A minibinder against a bacterial HxlR-family transcriptional regulator

The surface that the binder covers on this bacterial HxlR-family transcriptional regulator is mostly helical, with exposed nonpolar side chains bordered by charged ones. The binder is a chain of 65 residues with three helices. Nothing here has been made or assayed, so every structure and outcome is a prediction.

Target sequence: MIKENLKKFELIEDCPVRSVLDRVGDKWSILVITILGECGTLRFNELNAVIGTISQKMLTVTLKTLEADGLISRKIYPQVPPRVEYSLTPLGESLLPAMSLLVDWALKNMPAIQASRKEYSQRKVLV

Starting binder: NEDDEPDPDNQYLASMARSILKTFAMKGDRAKGIRTIRRYLSKAPPGSALARQIRREIEEYEAEQ

The predicted pose of the binder on its target:
Amino acid sequence: MIKENLKKFELIEDCPVRSVLDRVGDKWSILVITILGECGTLRFNELNAVIGTISQKMLTVTLKTLEADGLISRKIYPQVPPRVEYSLTPLGESLLPAMSLLVDWALKNMPAIQASRKEYSQRKVLV
Amino acid sequence: NEDDEPDPDNQYLASMARSILKTFAMKGDRAKGIRTIRRYLSKAPPGSALARQIRREIEEYEAEQ
């Protein structure tokens, strides 16, 4: 019974787009991918310093998730101490056009979205 | 600016701009950082609170030199 009703939404559950968004749609993943895409290769401490608001623990989790999905690569240069660098892979680079369209849309439309949110909240107060 | 209510989404986008500016400064190419953020600024509606926040990030970075 319940599984029969879920068949109407099977495309949503099995949708590759939803799967990708669940993995990279959080604020830290978007920020890391955007910075690496705009600015190129960075070391861990450089990413942590420029983001500023991310904890080292959360940055580590974010980078591991992106590496596990094949979107970024970690390269270790043999020196003392070792230099570890992060950059987008070819797969991560191929995601950038789609993310850039979403970022551009958000930049253009966020003021309108915020105005709508404010109007909605003010309408409820008047009731 | 007291007229600009802090909005978490505007603060996030402004912090992204600041992160990009800091990264290019660290890489020795402040001009590219500013060009990149001006491209983002051009996507925001003129006169919006978001546009003013992004412009403030550019102005603060230019003044820090």

The binder's first helix runs past target L31, I35, C39 and V50, while its second faces target E38, D104 and L107. Each trial is compared with the baseline, the best design so far, whose sequence changes only when a trial improves on it.

The first trial makes R39Y in the second helix, and the modelled interface deteriorates. The arginine forms a salt bridge with target E38, whereas tyrosine hydrogen-bonds to target D104. A neutral hydrogen bond seems a poor exchange for a charge pair on this acidic patch.

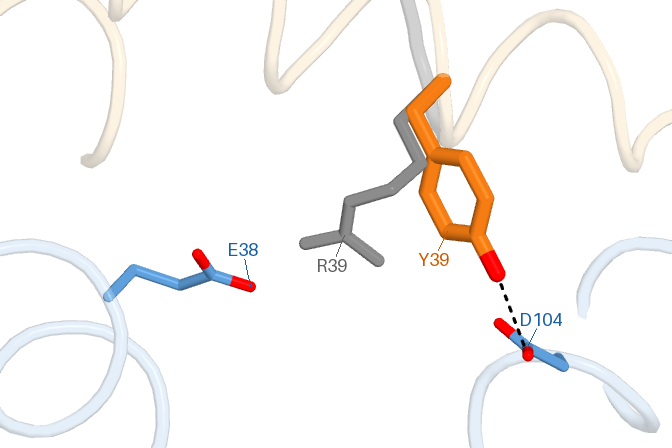
R39Y near target E38 and D104, with the old side chain in gray, the new one in orange and target residues in blue. The close-ups each come from a single predicted structure, whose polar contacts are dashed; the text goes by what most predictions agree on, which may be fewer bonds.

With I54M, in the third helix, the design scores level with the baseline. Both side chains only graze target L107, so the swap probably has little to act on.

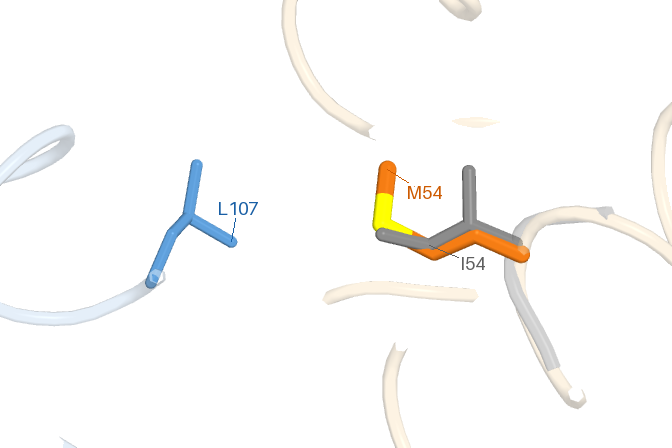
I54M beside target L107.

M26F, in the first helix, leaves the design about as likely to bind, by the model. Methionine rests against target E46, and the ring also reaches L42 and V50. The wider contact brings no evident benefit.

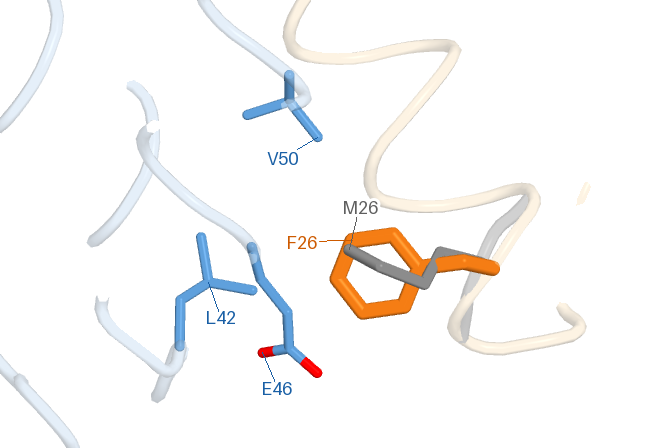
M26F with target L42, E46 and V50.

The next trial combines N1S, T23A and E62K, and the modelled interface improves. Binder positions 1 and 62 have no lasting contact with the target. In the first helix, threonine 23 touches target C39 and L42, while alanine touches only C39, which binder K27 now also reaches. A smaller residue may let the helix settle, though the gain cannot be assigned to one mutation. All three enter the baseline.

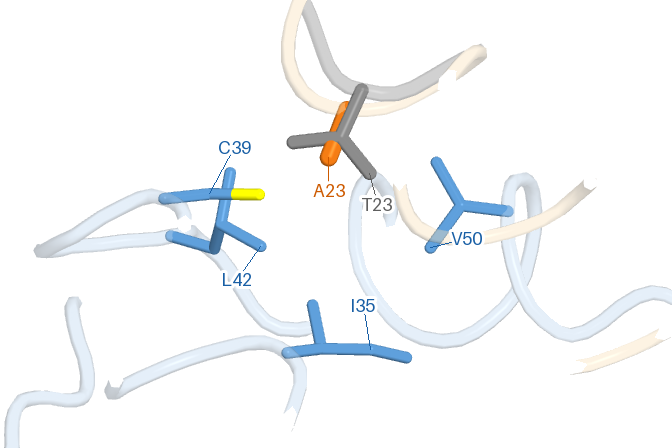
T23A among target I35, C39, L42 and V50.

K22R makes no appreciable difference to predicted binding. Arginine lies against target V50 as lysine does, a nonpolar contact that either long side chain can supply.

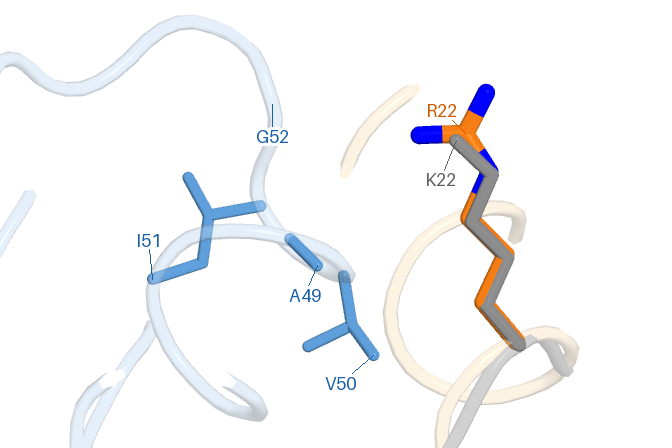
K22R near target A49, V50, I51 and G52.

Y12F, F24L and L50V together give a design that scores below the baseline. Phenylalanine 12 loses the hydrogen bond to the backbone of target K27 but still lies against that residue and adds L31. Leucine 24 keeps target C39 and gives up E38. In the third helix, valine 50 scarcely reaches target L107, where leucine meets both L107 and P111. Any of these losses could contribute.

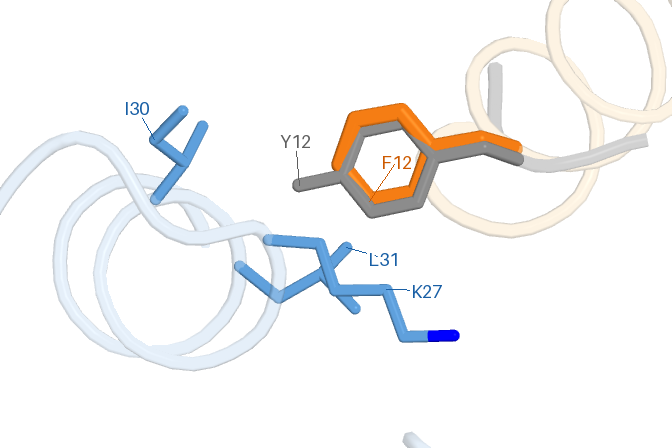
Y12F with target K27, I30 and L31.

After M16V, the design is expected to be a weaker binder. Methionine spans target L31 and T34 from the first helix, but valine reaches only L31. Binder D7 also loses target Q114, and binder D9 its salt bridge to R117. The short, branched side chain may shift how the helix sits.

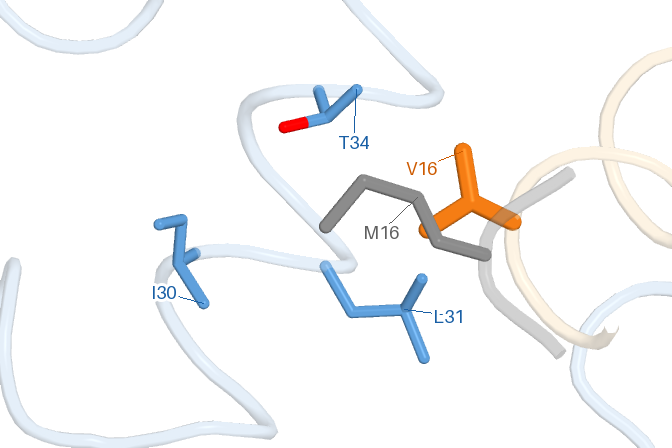
M16V with target I30, L31 and T34.

Y40F leaves the modelled interface about as good as before. The ring stays on target L107, and the hydrogen bond to E38 disappears with the hydroxyl, which suggests that this bond is dispensable.

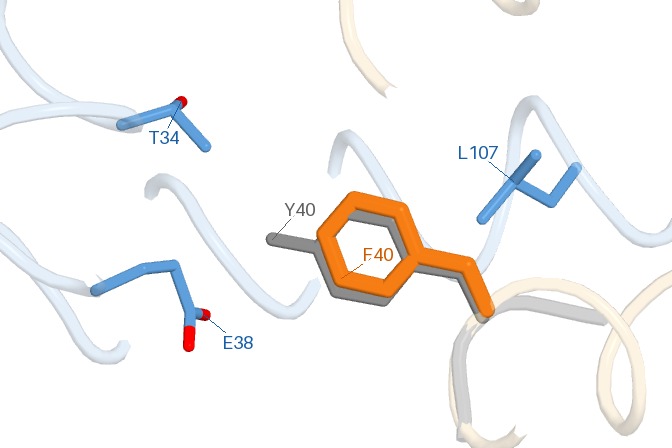
Y40F near target T34, E38 and L107.

When M16F, R39K and L50P are combined, the design is far less likely to bind, by the model. Phenylalanine 16 keeps target L31 and T34, and lysine 39 keeps the salt bridge to E38. Proline 50 leaves target L107 for M110 while retaining P111, and binder D7, D9 and Y12 all lose contacts. Proline, lacking a backbone NH, could distort the third helix, but its effect is not isolated.

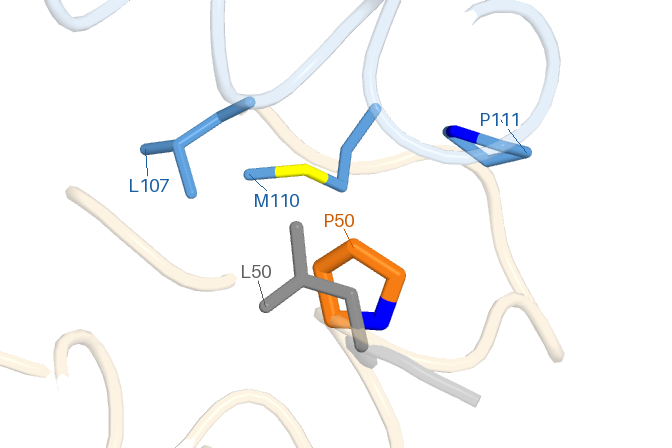
L50P with target L107, M110 and P111.

Y12H scores below the baseline. Tyrosine lies against target K27 and bonds to its backbone, whereas histidine holds no stable contact. The smaller, more polar ring appears ill suited to covering the hydrocarbon part of that lysine.

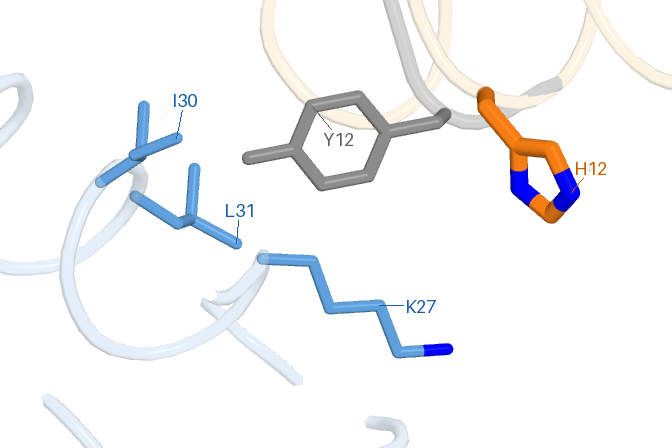
Y12H near target K27, I30 and L31.

With N10S, S19L and Y40Q, the modelled interface deteriorates sharply. Serine 10 loses the hydrogen bond to target Q114. Leucine 19 adds contacts with target L31 and I51 but cannot reproduce serine's bond to the backbone of V50. Glutamine 40 abandons target L107 and only brushes E38, and binder K43 also slips off L107. The added nonpolar contact does not rescue the combination, and the blame cannot be divided.

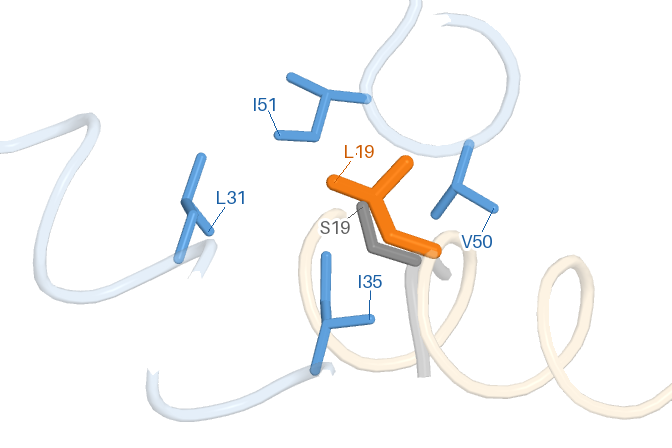
S19L among target L31, I35, V50 and I51.

K22Q brings no real change in the likelihood of binding, by the model. Glutamine rests on target V50 just as lysine and arginine do, so a positive charge seems unnecessary here.

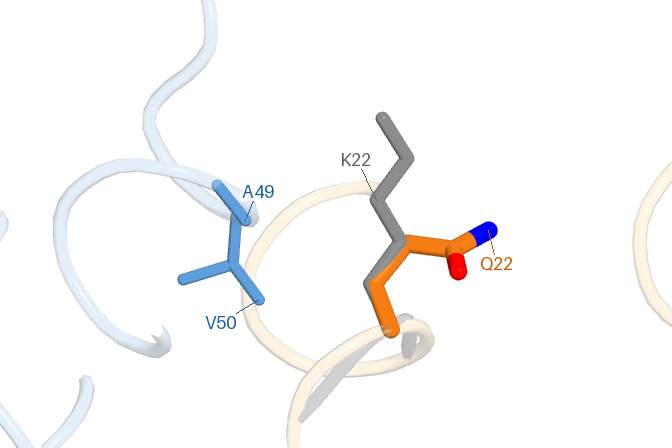
K22Q beside target A49 and V50.

A23V is expected to make a weaker binder. Valine adds target L42 and V50 to alanine's contact with C39, but binder K27 loses C39 and L42, and binder N10 loses its bond to Q114. Extra bulk here may displace neighboring contacts, in keeping with the earlier gain when threonine gave way to alanine.

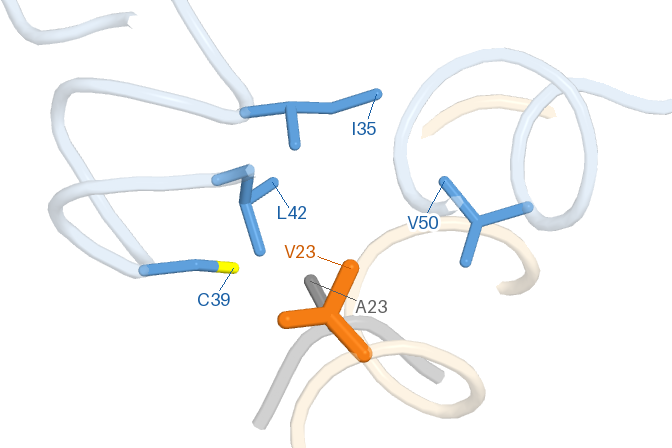
A23V among target I35, C39, L42 and V50.

The combination of D9V, Y12D and S48V scores far below the baseline. Valine 9 gives up target M110 and the salt bridge to R117, and valine 48, in a loop, loses P111. Aspartate 12 forms a salt bridge with target K27 in place of the ring's contacts, while binder D7, N10 and L13 all lose ground. The new charge pair apparently cannot offset so wide a loss.

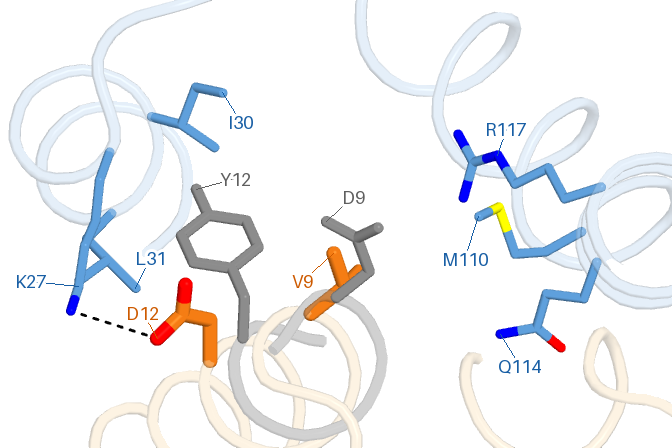
Y12D and D9V with target K27, I30, L31, M110, Q114 and R117.

Y12F, now alone, scores about the same as the baseline. The ring covers target K27 and L31 without the backbone hydrogen bond. A large hydrophobic ring therefore seems sufficient, and the earlier decline with Y12F more likely comes from F24L, L50V or the combination.

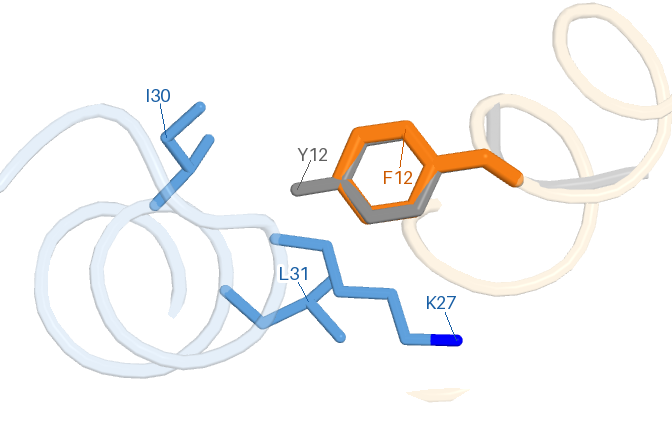
Y12F beside target K27, I30 and L31.

S15G, in the first helix, makes the design more likely to bind, by the model. Neither residue has a persistent contact with the target, and glycine usually destabilizes helices, so the reason is unclear. The mutation joins the baseline.

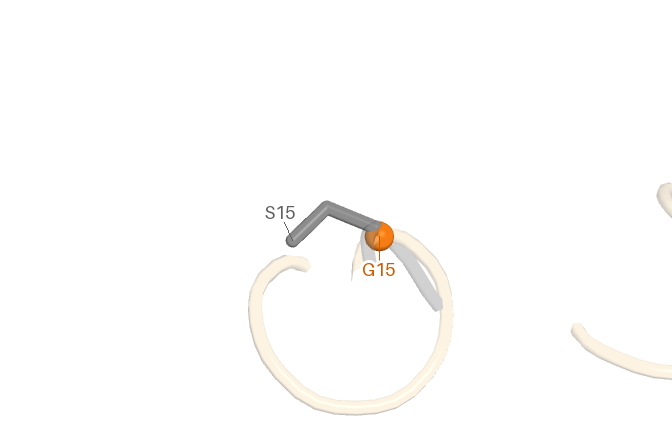
S15G, with no target residue close enough to be drawn.

Under M26L, K27I and K43E, the modelled interface deteriorates. Leucine 26 preserves the contacts with target E46 and V50. Isoleucine 27 touches target C39 but loses L42 and the hydrogen bond to the backbone of T41. Glutamate 43 puts a negative charge beside target D104, where lysine makes a salt bridge, and binder R39 switches from E38 to D104. Repulsion is a plausible cause, though the loss at position 27 may also count.

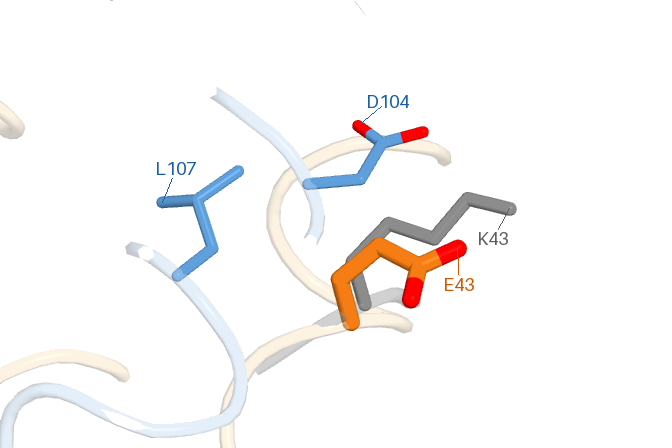
K43E with target D104 and L107.

S1N, G15S and A23T restore three starting residues, and the design is expected to be a weaker binder. Positions 1 and 15 remain out of contact, threonine 23 again touches target L42 as well as C39, and binder I20 loses target E38. The result agrees with the earlier gains without separating their causes.

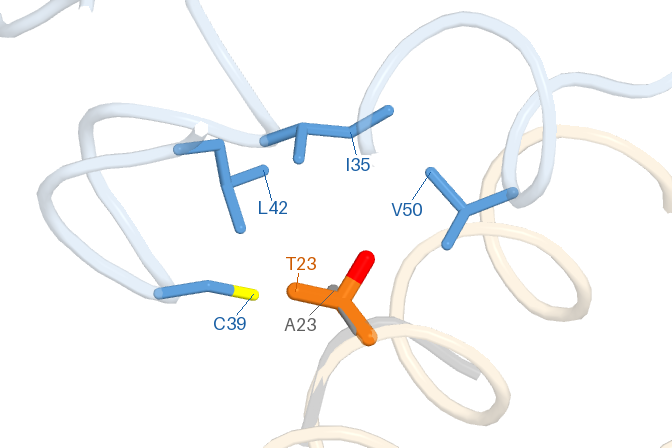
A23T among target I35, C39, L42 and V50.

The best design overall carries N1S, S15G, T23A and E62K. It scores far above the start, and its interface is predicted with confidence.

Final binder: SEDDEPDPDNQYLAGMARSILKAFAMKGDRAKGIRTIRRYLSKAPPGSALARQIRREIEEYKAEQ

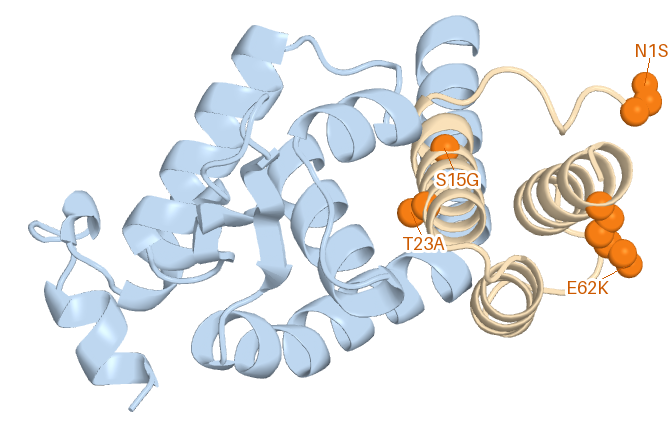
The final complex, with the target in pale blue, the binder in pale orange and the side chains that differ from the start as orange spheres.

Against this target, the predictions favor a large hydrophobic ring at binder position 12 over target K27, methionine rather than valine at 16 across L31 and T34, and a small residue at 23 against C39. They favor a positive charge at 39 for target E38, and glycine at 15 for reasons the contacts do not reveal. The hydroxyls of binder Y12 and Y40 each appear optional, and positions 22, 26 and 54 tolerate the replacements tried singly.

Combined mutations give less certain support for keeping binder K43 opposite target D104, the ring at 40 and leucine at 50 on L107, and F24 on E38 and C39. The same holds for the polar links from binder D9, N10, S19 and K27 to target R117, Q114 and the backbones of V50 and T41. The predictions disfavor small polar residues at 12, branched side chains at 23 and, more tentatively, proline in the third helix or an acid facing target D104.